The target is the RNA 2',3'-cyclic phosphodiesterase from Alkalicoccobacillus gibsonii.

Target sequence: MDDHFFIALPLPEKIKQHLKEQLRKTWHENGFQKWVHEEDYHITLVFLGAVSNEQRLEIVRLLREQISHWKPITLSLHKMGTFGLPKAPRIYWVGVEENSDLMRLQKEIQDIVASCGIQVDSRPYSPHITVARKWNKETNYEAKHVTLFDKPFTISHVDLFQSFLKSEPKYKPIHTLHLGRVDT

Starting minibinder sequence: SSSSSTSRRYRRLFRELLRVIEAAARDARRAGDRRRAREFARQAAGLRAFIRVVRDYDPSVLKWILLAIYYDVYEDIDNDDDARSLDDIFRQIR

Modelled complex:
């Protein structure tokens, strides 16, 4: 139950707070059945699921060793979107502008996880930040303008999160893996 | 060629999830929990509609949708058999 894990980019506090404020201003927590707690906003890199302590610690060891050469990742938020039925979506998300470093980092982490004997999804990676789930009105979903944080922001670490799905917030970082500077 | 196989696999996973939601709805009705029973019934109806169009979607999108439904159902599940059924589905989401 509490042994589900994933690897993700945490968001800076100012990005989470700005996004919370703008979504609340635009939607007033209406339309969707479940609005994600702002402390749970993240960009998933790799789902791990239920892994043993030994597997988790080996993944962390390899990640800490192999991603420390990465510079921090600079991202920009890019438009709201949905997954699911267009008129009754299941996921409401905010995207990020295309970023080749993010795609390469995700692939590298996915390969490390696979090297530890964990099956991973080789399908294309679609980075996004889930902010709400399940359209909950008889009327059709219609997109609304949400003012997004308009400057680039930098993420300097990758977290391994444990999921506590009956809690709010649900996700707790249990290992933090810093992206490094160029070697000195 | 593997995308047709992948779509069939996700369609099967969505149907497994639907069966768990329908069972949870019955369990909630037996317990007299009308709110949860209505919520599960509404989730089941929406999932049935989505299953009819699953092959119109990119498999990577299907994964995110399946995870979203899984998280919503897991939050409301209150017995071990349904929780284990969900865990089996989750382990197939790769």
């Amino acid at each position: 139950m509490d042994d589900h894990f994933f690897i993700a980019l945490p968001l800076p506090e100012k990005i989470k707070q700005h996004l919370k404020e703008q979504l609340r201003k635009t939607w007033h927590e209406n339309g969707f059945q479940k609005w994600v707690h702002e402390e749970d906003y993240h960009i998933t890199l790799v789902f791990l699921g239920a892994v043993s302590n030994e597997q988790r610690l080996e993944i962390v060891r390899l990640l800490r060793e192999q991603i420390s050469h990465w510079k921090p990742i600079t991202l920009s938020l890019h438009k709201m979107g949905t997954f699911g039925l267009p008129k009754a979506p299941r996921i409401y998300w905010v995207g990020v502008e295309e970023n080749s470093d993010l795609m390469r980092l995700q692939k590298e982490i996915q390969d490390i996880v696979a090297s530890c004997g964990i099956q991973v999804d080789s399908r294309p990676y679609s980075p996004h930040i889930t902010v709400a789930r399940k359209w909950n009105k008889e009327t059709n979903y219609e997109a609304k303008h949400v003012t997004l944080f308009d400057k680039p922001f930098t993420i300097s670490h990758v977290d391994l999160f444990q999921s506590f799905l009956k809690s709010e917030p649900k996700y707790k970082p249990i290992h933090t893996l810093h992206l490094g500077r160029v070697d000195t | 060629s593997s995308s047709s196989s992948t779509s069939r696999r996700y369609r099967r996973l969505f149907r497994e999830l639907l069966r768990v939601i329908e069972a949870a709805a019955r369990d909630a009705r037996r317990a007299g929990d009308r709110r949860r029973a209505r919520e599960f019934a509404r989730q089941a109806a929406g999932l049935r509609a989505f299953i009819r169009v699953v092959r119109d979607y990119d498999p990577s999108v299907l994964k995110w949708i399946l995870l979203a439904i899984y998280y919503d159902v897991y939050e409301d599940i209150d017995n071990d058999d349904d929780a284990r059924s969900l865990d089996d589905i989750f382990r197939q989401i790769r």

Every structure and every outcome below is computed; none has been tested at the bench.

Trial 1 makes two substitutions in the parent sequence, which at this point is the starting design: P59S and W64G, both in the binder's helix 3. I'd call the pair a clear loser for binding the target, by a large predicted margin, and the parent sequence stays as it is. Before the change, the binder's Trp64 packs against the target's Thr44, Phe47, Phe83 and His128, while Pro59 makes only slight contact with the target's Arg123. Afterwards the model no longer places either residue reliably, so no new contacts can be read. Glycine has no side chain to replace the broad indole, which probably matters most here, though the trial does not separate the two changes.

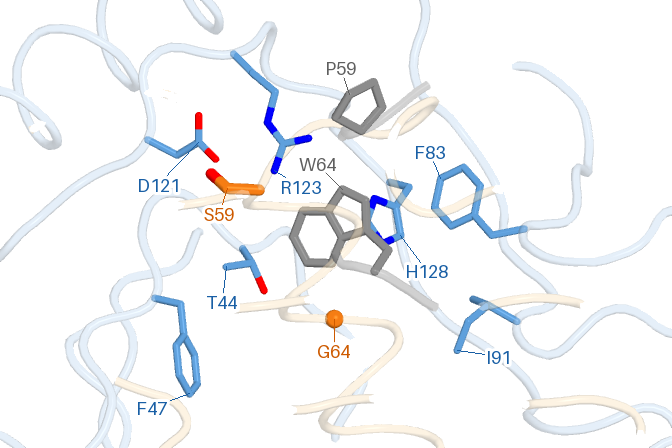
Close-up of W64G and P59S, with the old side chains in gray, the new ones in orange and the target's Thr44, Phe47, Phe83, Ile91, Asp121, Arg123 and His128 in blue. These views use one predicted model apiece and draw its polar contacts as dashes; the discussion ignores those that don't recur across predictions.

Trial 2 pairs Y71F with Y74E, again in helix 3. For binding to the target, the combination is predicted to be detrimental, and it is not carried forward. In the parent sequence, the binder's Tyr71 packs on the target's Leu165, and Tyr74 packs on Met1 and Leu165. Phe71 turns to the target's Phe47 instead, while Glu74 keeps its neighbors and adds a hydrogen bond to His4. Elsewhere, the binder's Ser60 gains packing on Pro124, but Lys63 loses its salt bridge with Asp121 and Ile77 loses its backbone hydrogen bond to Lys166. Those losses may outweigh the gains; which substitution is responsible remains open.

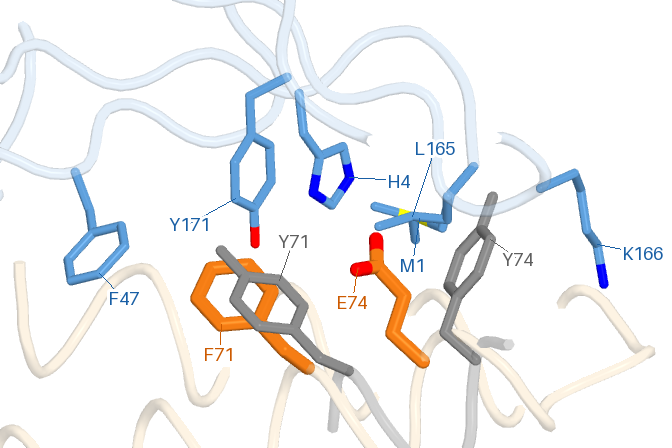
Close-up of Y74E and Y71F beside the target's Met1, His4, Phe47, Leu165, Lys166 and Tyr171.

Trial 3 tests A49M, in helix 2 of the binder. The consequence for complex formation with the target is predicted to be no real difference, so the parent sequence is kept. Ala49 makes only slight contact with the target's Leu85, and the longer Met49 finds no lasting partner there. The salt bridge between the binder's Lys63 and the target's Asp121 also disappears. Methionine is nonpolar and could in principle suit a leucine, but the model shows no such packing, which fits the flat result.

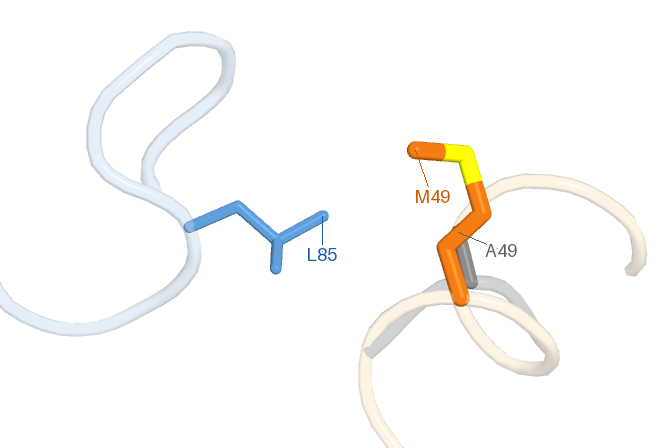
Close-up of A49M beside the target's Leu85.

Trial 4 tests E75D, in helix 3. Following this substitution, predicted binding to the target is reduced, and the parent sequence stands. Glu75 forms salt bridges with the target's Lys34, Arg133 and Lys170 and also packs on Lys170. Asp75 carries the same charge but makes only weak contact with Lys34, Leu165, Lys166 and Lys170. The likely reason is length: aspartate is one carbon shorter and seems not to reach its partners. The binder's Tyr10 also loses its hydrogen bond to Arg123, and Lys63 its salt bridge with Asp121.

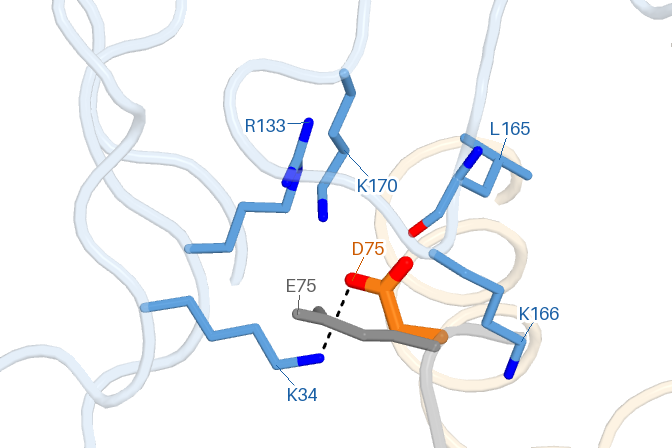
Close-up of E75D beside the target's Lys34, Arg133, Leu165, Lys166 and Lys170.

Trial 5 tests I69T, in helix 3. I'd call it a winner for binding the target, with a large predicted gain, and it becomes part of the parent sequence. Ile69 packs on the target's Arg90, whereas Thr69 touches that arginine only lightly, so direct contact does not account for the improvement. A polar threonine may simply sit more comfortably near a charged arginine than isoleucine does. Around it, the binder's Gln43 gains a hydrogen bond to Lys134, Tyr70 packs on Leu165 and Asp72 packs on Lys134. Against that, Tyr10 loses its contacts with Arg123.

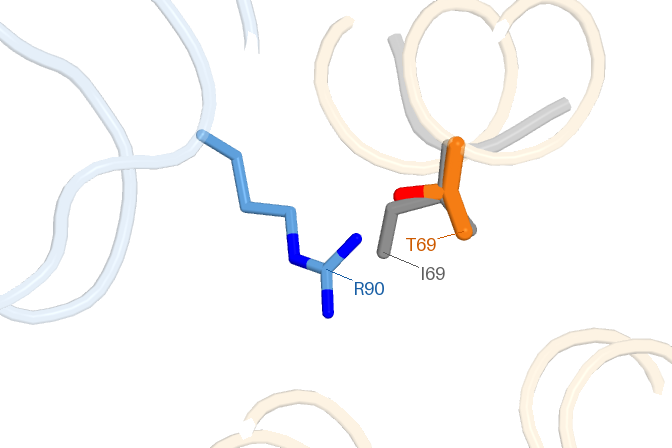
Close-up of I69T beside the target's Arg90.

Trial 6 combines A49F, in helix 2, with I93L, in the loop near the binder's C-terminus. For binding to the target, the pair is predicted to be strongly detrimental, and the parent sequence is unchanged. Phe49 packs on the target's Leu85, where Ala49 had only slight contact. Leu93 loses most of the packing that Ile93 had on Phe47. The binder's Tyr57 gains contacts with Leu85 and Tyr70 with His4, but Gln43 loses its hydrogen bond to Lys134, Asp76 its salt bridge with Lys134, and Pro59 its packing on Arg123. The lost polar contacts may contribute, but they hardly explain so large a drop, and the two substitutions cannot be told apart.

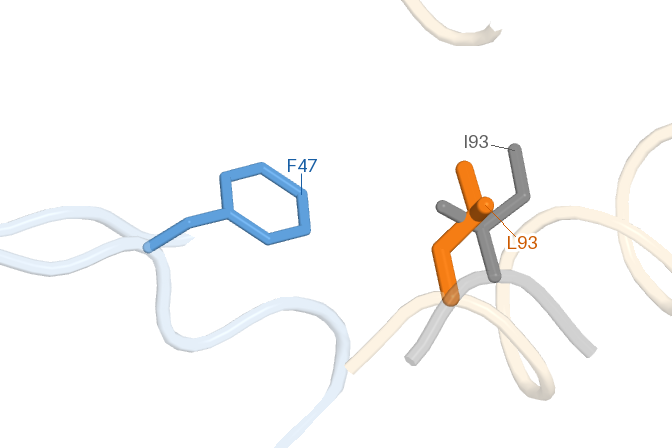
Close-up of I93L beside the target's Phe47.

Trial 7 tests K63F, in helix 3. The consequence for complex formation with the target is a predicted gain, and the substitution is carried forward. Lys63 already packs on the target's Phe47; Phe63 keeps that contact and adds packing on Arg123. An aromatic ring probably suits this pair better than a second positive charge would. Nearby, the binder's Ile65 gains packing on Gly84, and both Ala68 and Thr69 now pack on Arg90. Pro59 loses its contact with Arg123, Tyr70 with Leu165 and Phe90 with Asp2.

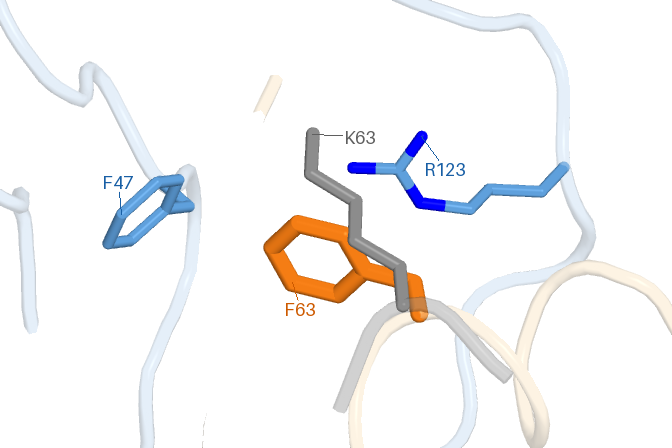
Close-up of K63F beside the target's Phe47 and Arg123.

Trial 8 tests F50N, in helix 2. Following this substitution, predicted binding to the target is reduced, and the parent sequence is retained. Phe50 packs on the target's Leu85, and Asn50 still does, so the contact survives in name. Its quality probably does not: asparagine is smaller and polar, a poorer match for leucine. The binder's Tyr10 gains a hydrogen bond to Asp121, and Thr6 packs on the same residue, but Ala68 loses its packing on Arg90 and Asp76 its salt bridge with Lys134.

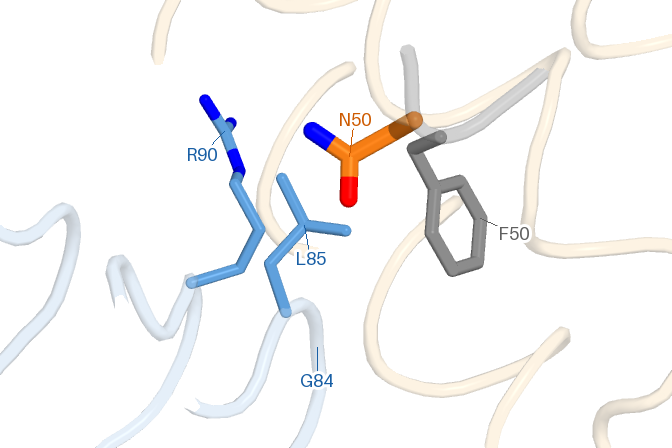
Close-up of F50N beside the target's Gly84, Leu85 and Arg90.

Trial 9 tests F90V, in helix 4. I'd call it neutral for binding the target, as predicted, and the parent sequence is kept. Phe90 packs on the target's His4 and Ala50; the smaller Val90 packs on Phe47 instead. The binder's Arg94 picks up packing on Leu48 and Ile118, and a backbone-to-backbone hydrogen bond with Asp121. One nonpolar contact replaces others here, which may be why the balance hardly moves.

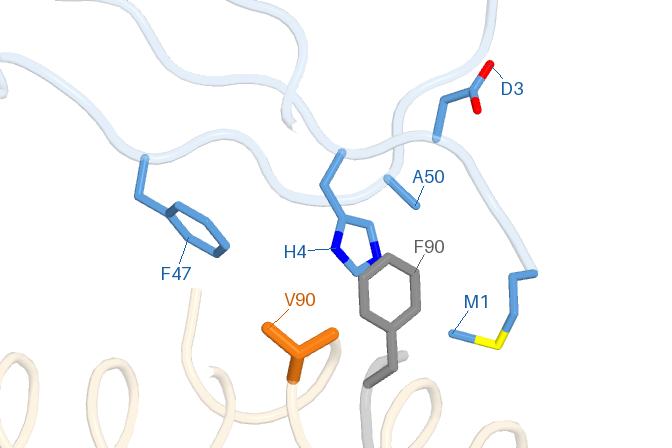
Close-up of F90V beside the target's Met1, Asp3, His4, Phe47 and Ala50.

Trial 10 joins Y57F, in a loop, to F90M, in helix 4. For binding to the target, the pair is predicted to be neutral, and neither change is adopted. The side chain of Tyr57 hydrogen bonds to the backbone of the target's Gly84 and packs on that residue; Phe57 keeps only the packing, having no hydroxyl. Met90 holds on to His4 and exchanges Ala50 for Phe47. Elsewhere, Thr69 and Ala68 lose their contacts with Arg90, while Arg94 gains a backbone hydrogen bond with Asp121. The model charges little for the missing hydroxyl in this combination, though a benefit from Met90 could be masking a cost.

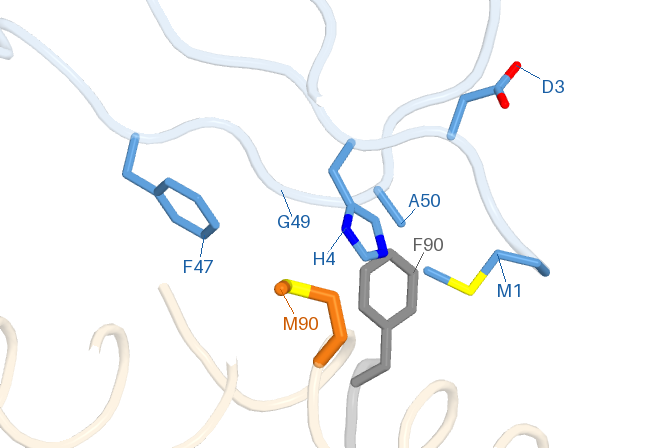
Close-up of F90M beside the target's Met1, Asp3, His4, Phe47, Gly49 and Ala50.

Trial 11 brings together R42Y, in helix 2, and S60A, in helix 3. The consequence for complex formation with the target is predicted to be no real difference, and the parent sequence stays. Arg42 hydrogen bonds to the target's Asn136, while Tyr42 makes only slight contact with Lys137. Ser60 packs on Arg123 and Pro124, and Ala60 keeps only the proline. Contacts are lost at both positions without a predicted penalty, and the contacts themselves do not explain why.

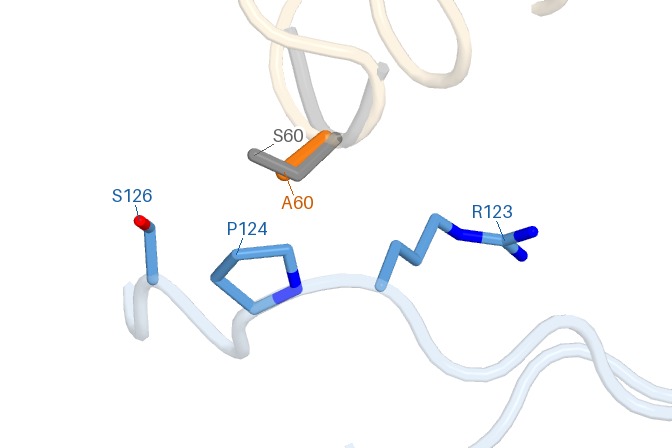
Close-up of S60A beside the target's Arg123, Pro124 and Ser126.

Trial 12 pairs Q43D, in helix 2, with Y71Q, in helix 3. Following these substitutions, predicted binding to the target is enhanced, and both enter the parent sequence. Gln43 only grazes the target's Lys134; Asp43 forms salt bridges with Arg90 and Lys134, as a negative charge between two positive ones plausibly would. Tyr71 hydrogen bonds to His4 and packs on Leu165. Gln71 gives up His4, keeps Leu165, and adds packing on Arg133 and a hydrogen bond to Tyr171. The binder's Tyr10 also regains its hydrogen bond to Arg123, and Arg42 forms a salt bridge with Glu138. Each change brings new contacts, so the gain cannot be assigned to one of them.

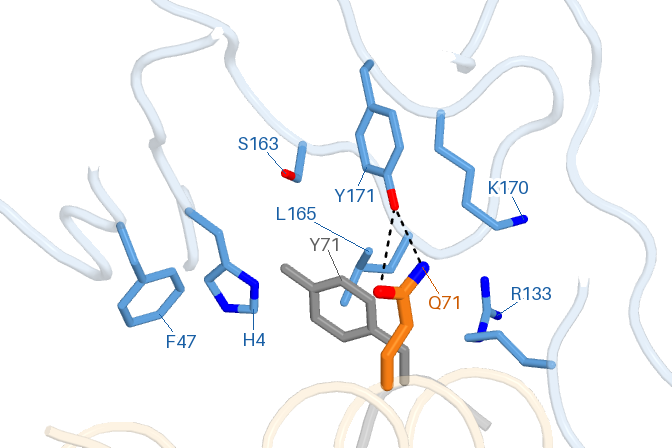
Close-up of Y71Q beside the target's His4, Phe47, Arg133, Ser163, Leu165, Lys170 and Tyr171.

Trial 13 tests E39Y, in helix 2. I'd call it neutral for binding the target, as predicted, so the parent sequence is kept. Residue 39 makes a backbone hydrogen bond to the target's Asn136 with either side chain. Tyr39 adds packing on Gln33 and a hydrogen bond to Lys134. In return, the binder's Thr69 loses its contacts with Arg90 and Tyr70 its packing on His4, which may cancel the local gain.

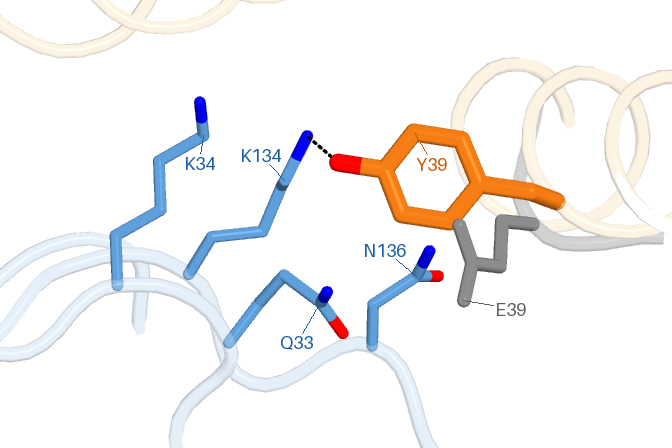
Close-up of E39Y beside the target's Gln33, Lys34, Lys134 and Asn136.

Trial 14 tests T6R, in helix 1. For binding to the target, it is predicted to be neutral, and it is not carried forward. Thr6 has no lasting contact with the target; the side chain of Arg6 hydrogen bonds to the backbone of Ser122. The binder's Arg9 also gains a salt bridge with Asp121. However, Tyr10 loses its hydrogen bond to Arg123, and Arg42 its packing on Asn136 and Lys137, so gains and losses plausibly offset.

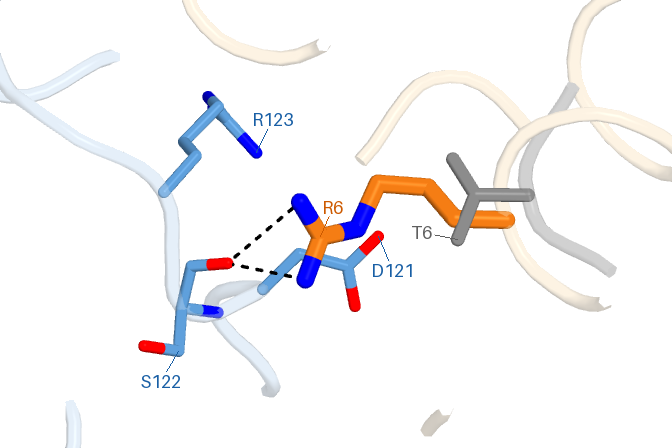
Close-up of T6R beside the target's Asp121, Ser122 and Arg123.

Trial 15 combines F50Y, in helix 2, with D72N, in helix 3. The consequence for complex formation with the target is a predicted loss, and the parent sequence stands. Tyr50 packs on the target's Leu85 just as Phe50 does. Asp72 packs on Lys34 and Arg133 and forms salt bridges with Arg90 and Arg133; Asn72 keeps only a hydrogen bond and packing with Arg133. Removing a negative charge among so many positive ones is the likelier cause, but F50Y may contribute.

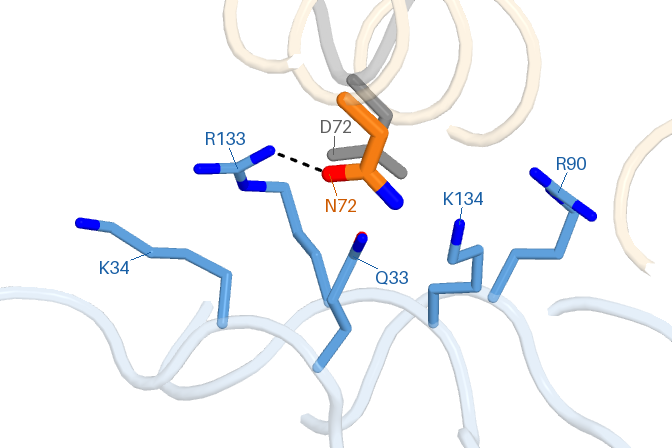
Close-up of D72N beside the target's Gln33, Lys34, Arg90, Arg133 and Lys134.

Trial 16 tests A49E, in helix 2. Following this substitution, predicted binding to the target is essentially unaltered, and the parent sequence is kept. Glu49 packs on the target's Leu85, which Ala49 only grazes. At the same time, the binder's Asp43 loses its salt bridge with Arg90, Tyr10 its hydrogen bond to Arg123, and Arg42 its packing on Asn136. The added contact may be offset by these losses.

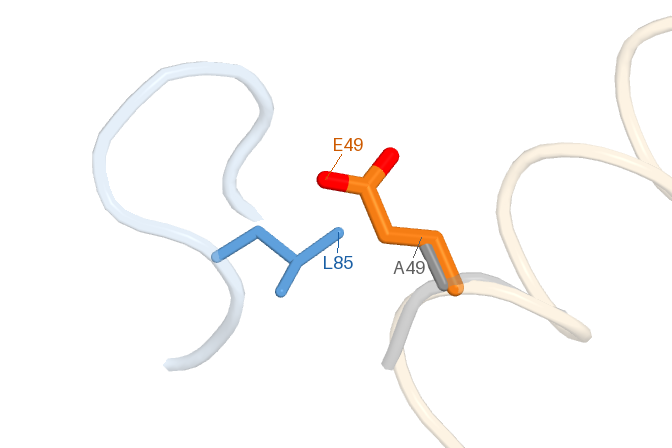
Close-up of A49E beside the target's Leu85.

The best design overall is therefore the parent sequence left by trial 12, carrying I69T, K63F, Q43D and Y71Q. It is predicted to bind far better than the starting design.

Final minibinder sequence: SSSSSTSRRYRRLFRELLRVIEAAARDARRAGDRRRAREFARDAAGLRAFIRVVRDYDPSVLFWILLATYQDVYEDIDNDDDARSLDDIFRQIR

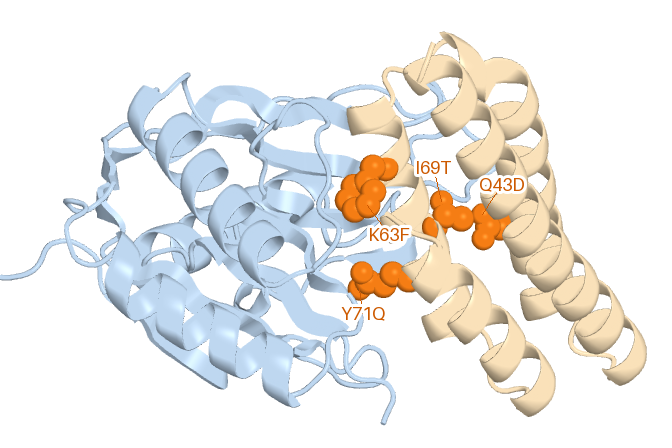
The whole final complex, with the target in pale blue, the binder in pale orange and the side chains that differ from the starting design as orange spheres.

What the predictions favor is a binder that answers two features of this target. The first is its positive surface, formed by Lys34, Arg90, Arg133, Lys134 and Lys170. It calls for acidic side chains of the right length: glutamate at binder position 75, where aspartate falls short, and aspartate at 72, where asparagine fares worse alongside F50Y. Aspartate at 43 also looks favorable, though it was tried only together with Y71Q. Threonine suits position 69, beside Arg90, better than isoleucine does.

The second is the nonpolar ground around Phe47, Phe83 and Leu85. Trp64 appears to be an anchor there, although its loss was modelled only together with P59S. Phenylalanine is favored over lysine at 63, and over asparagine at 50; tyrosine at 50 remains unresolved. Position 90 tolerates valine, and methionine in combination with Y57F, so it needs a nonpolar side chain more than a particular one.

Position 49 offers little: methionine and glutamate change nothing, and phenylalanine appears only in a pair that does badly. The predictions advise against trimming the large aromatic at 64, shortening or neutralizing the acids that face the lysines and arginines, and judging a substitution by its new contact alone, since several add one without any predicted benefit.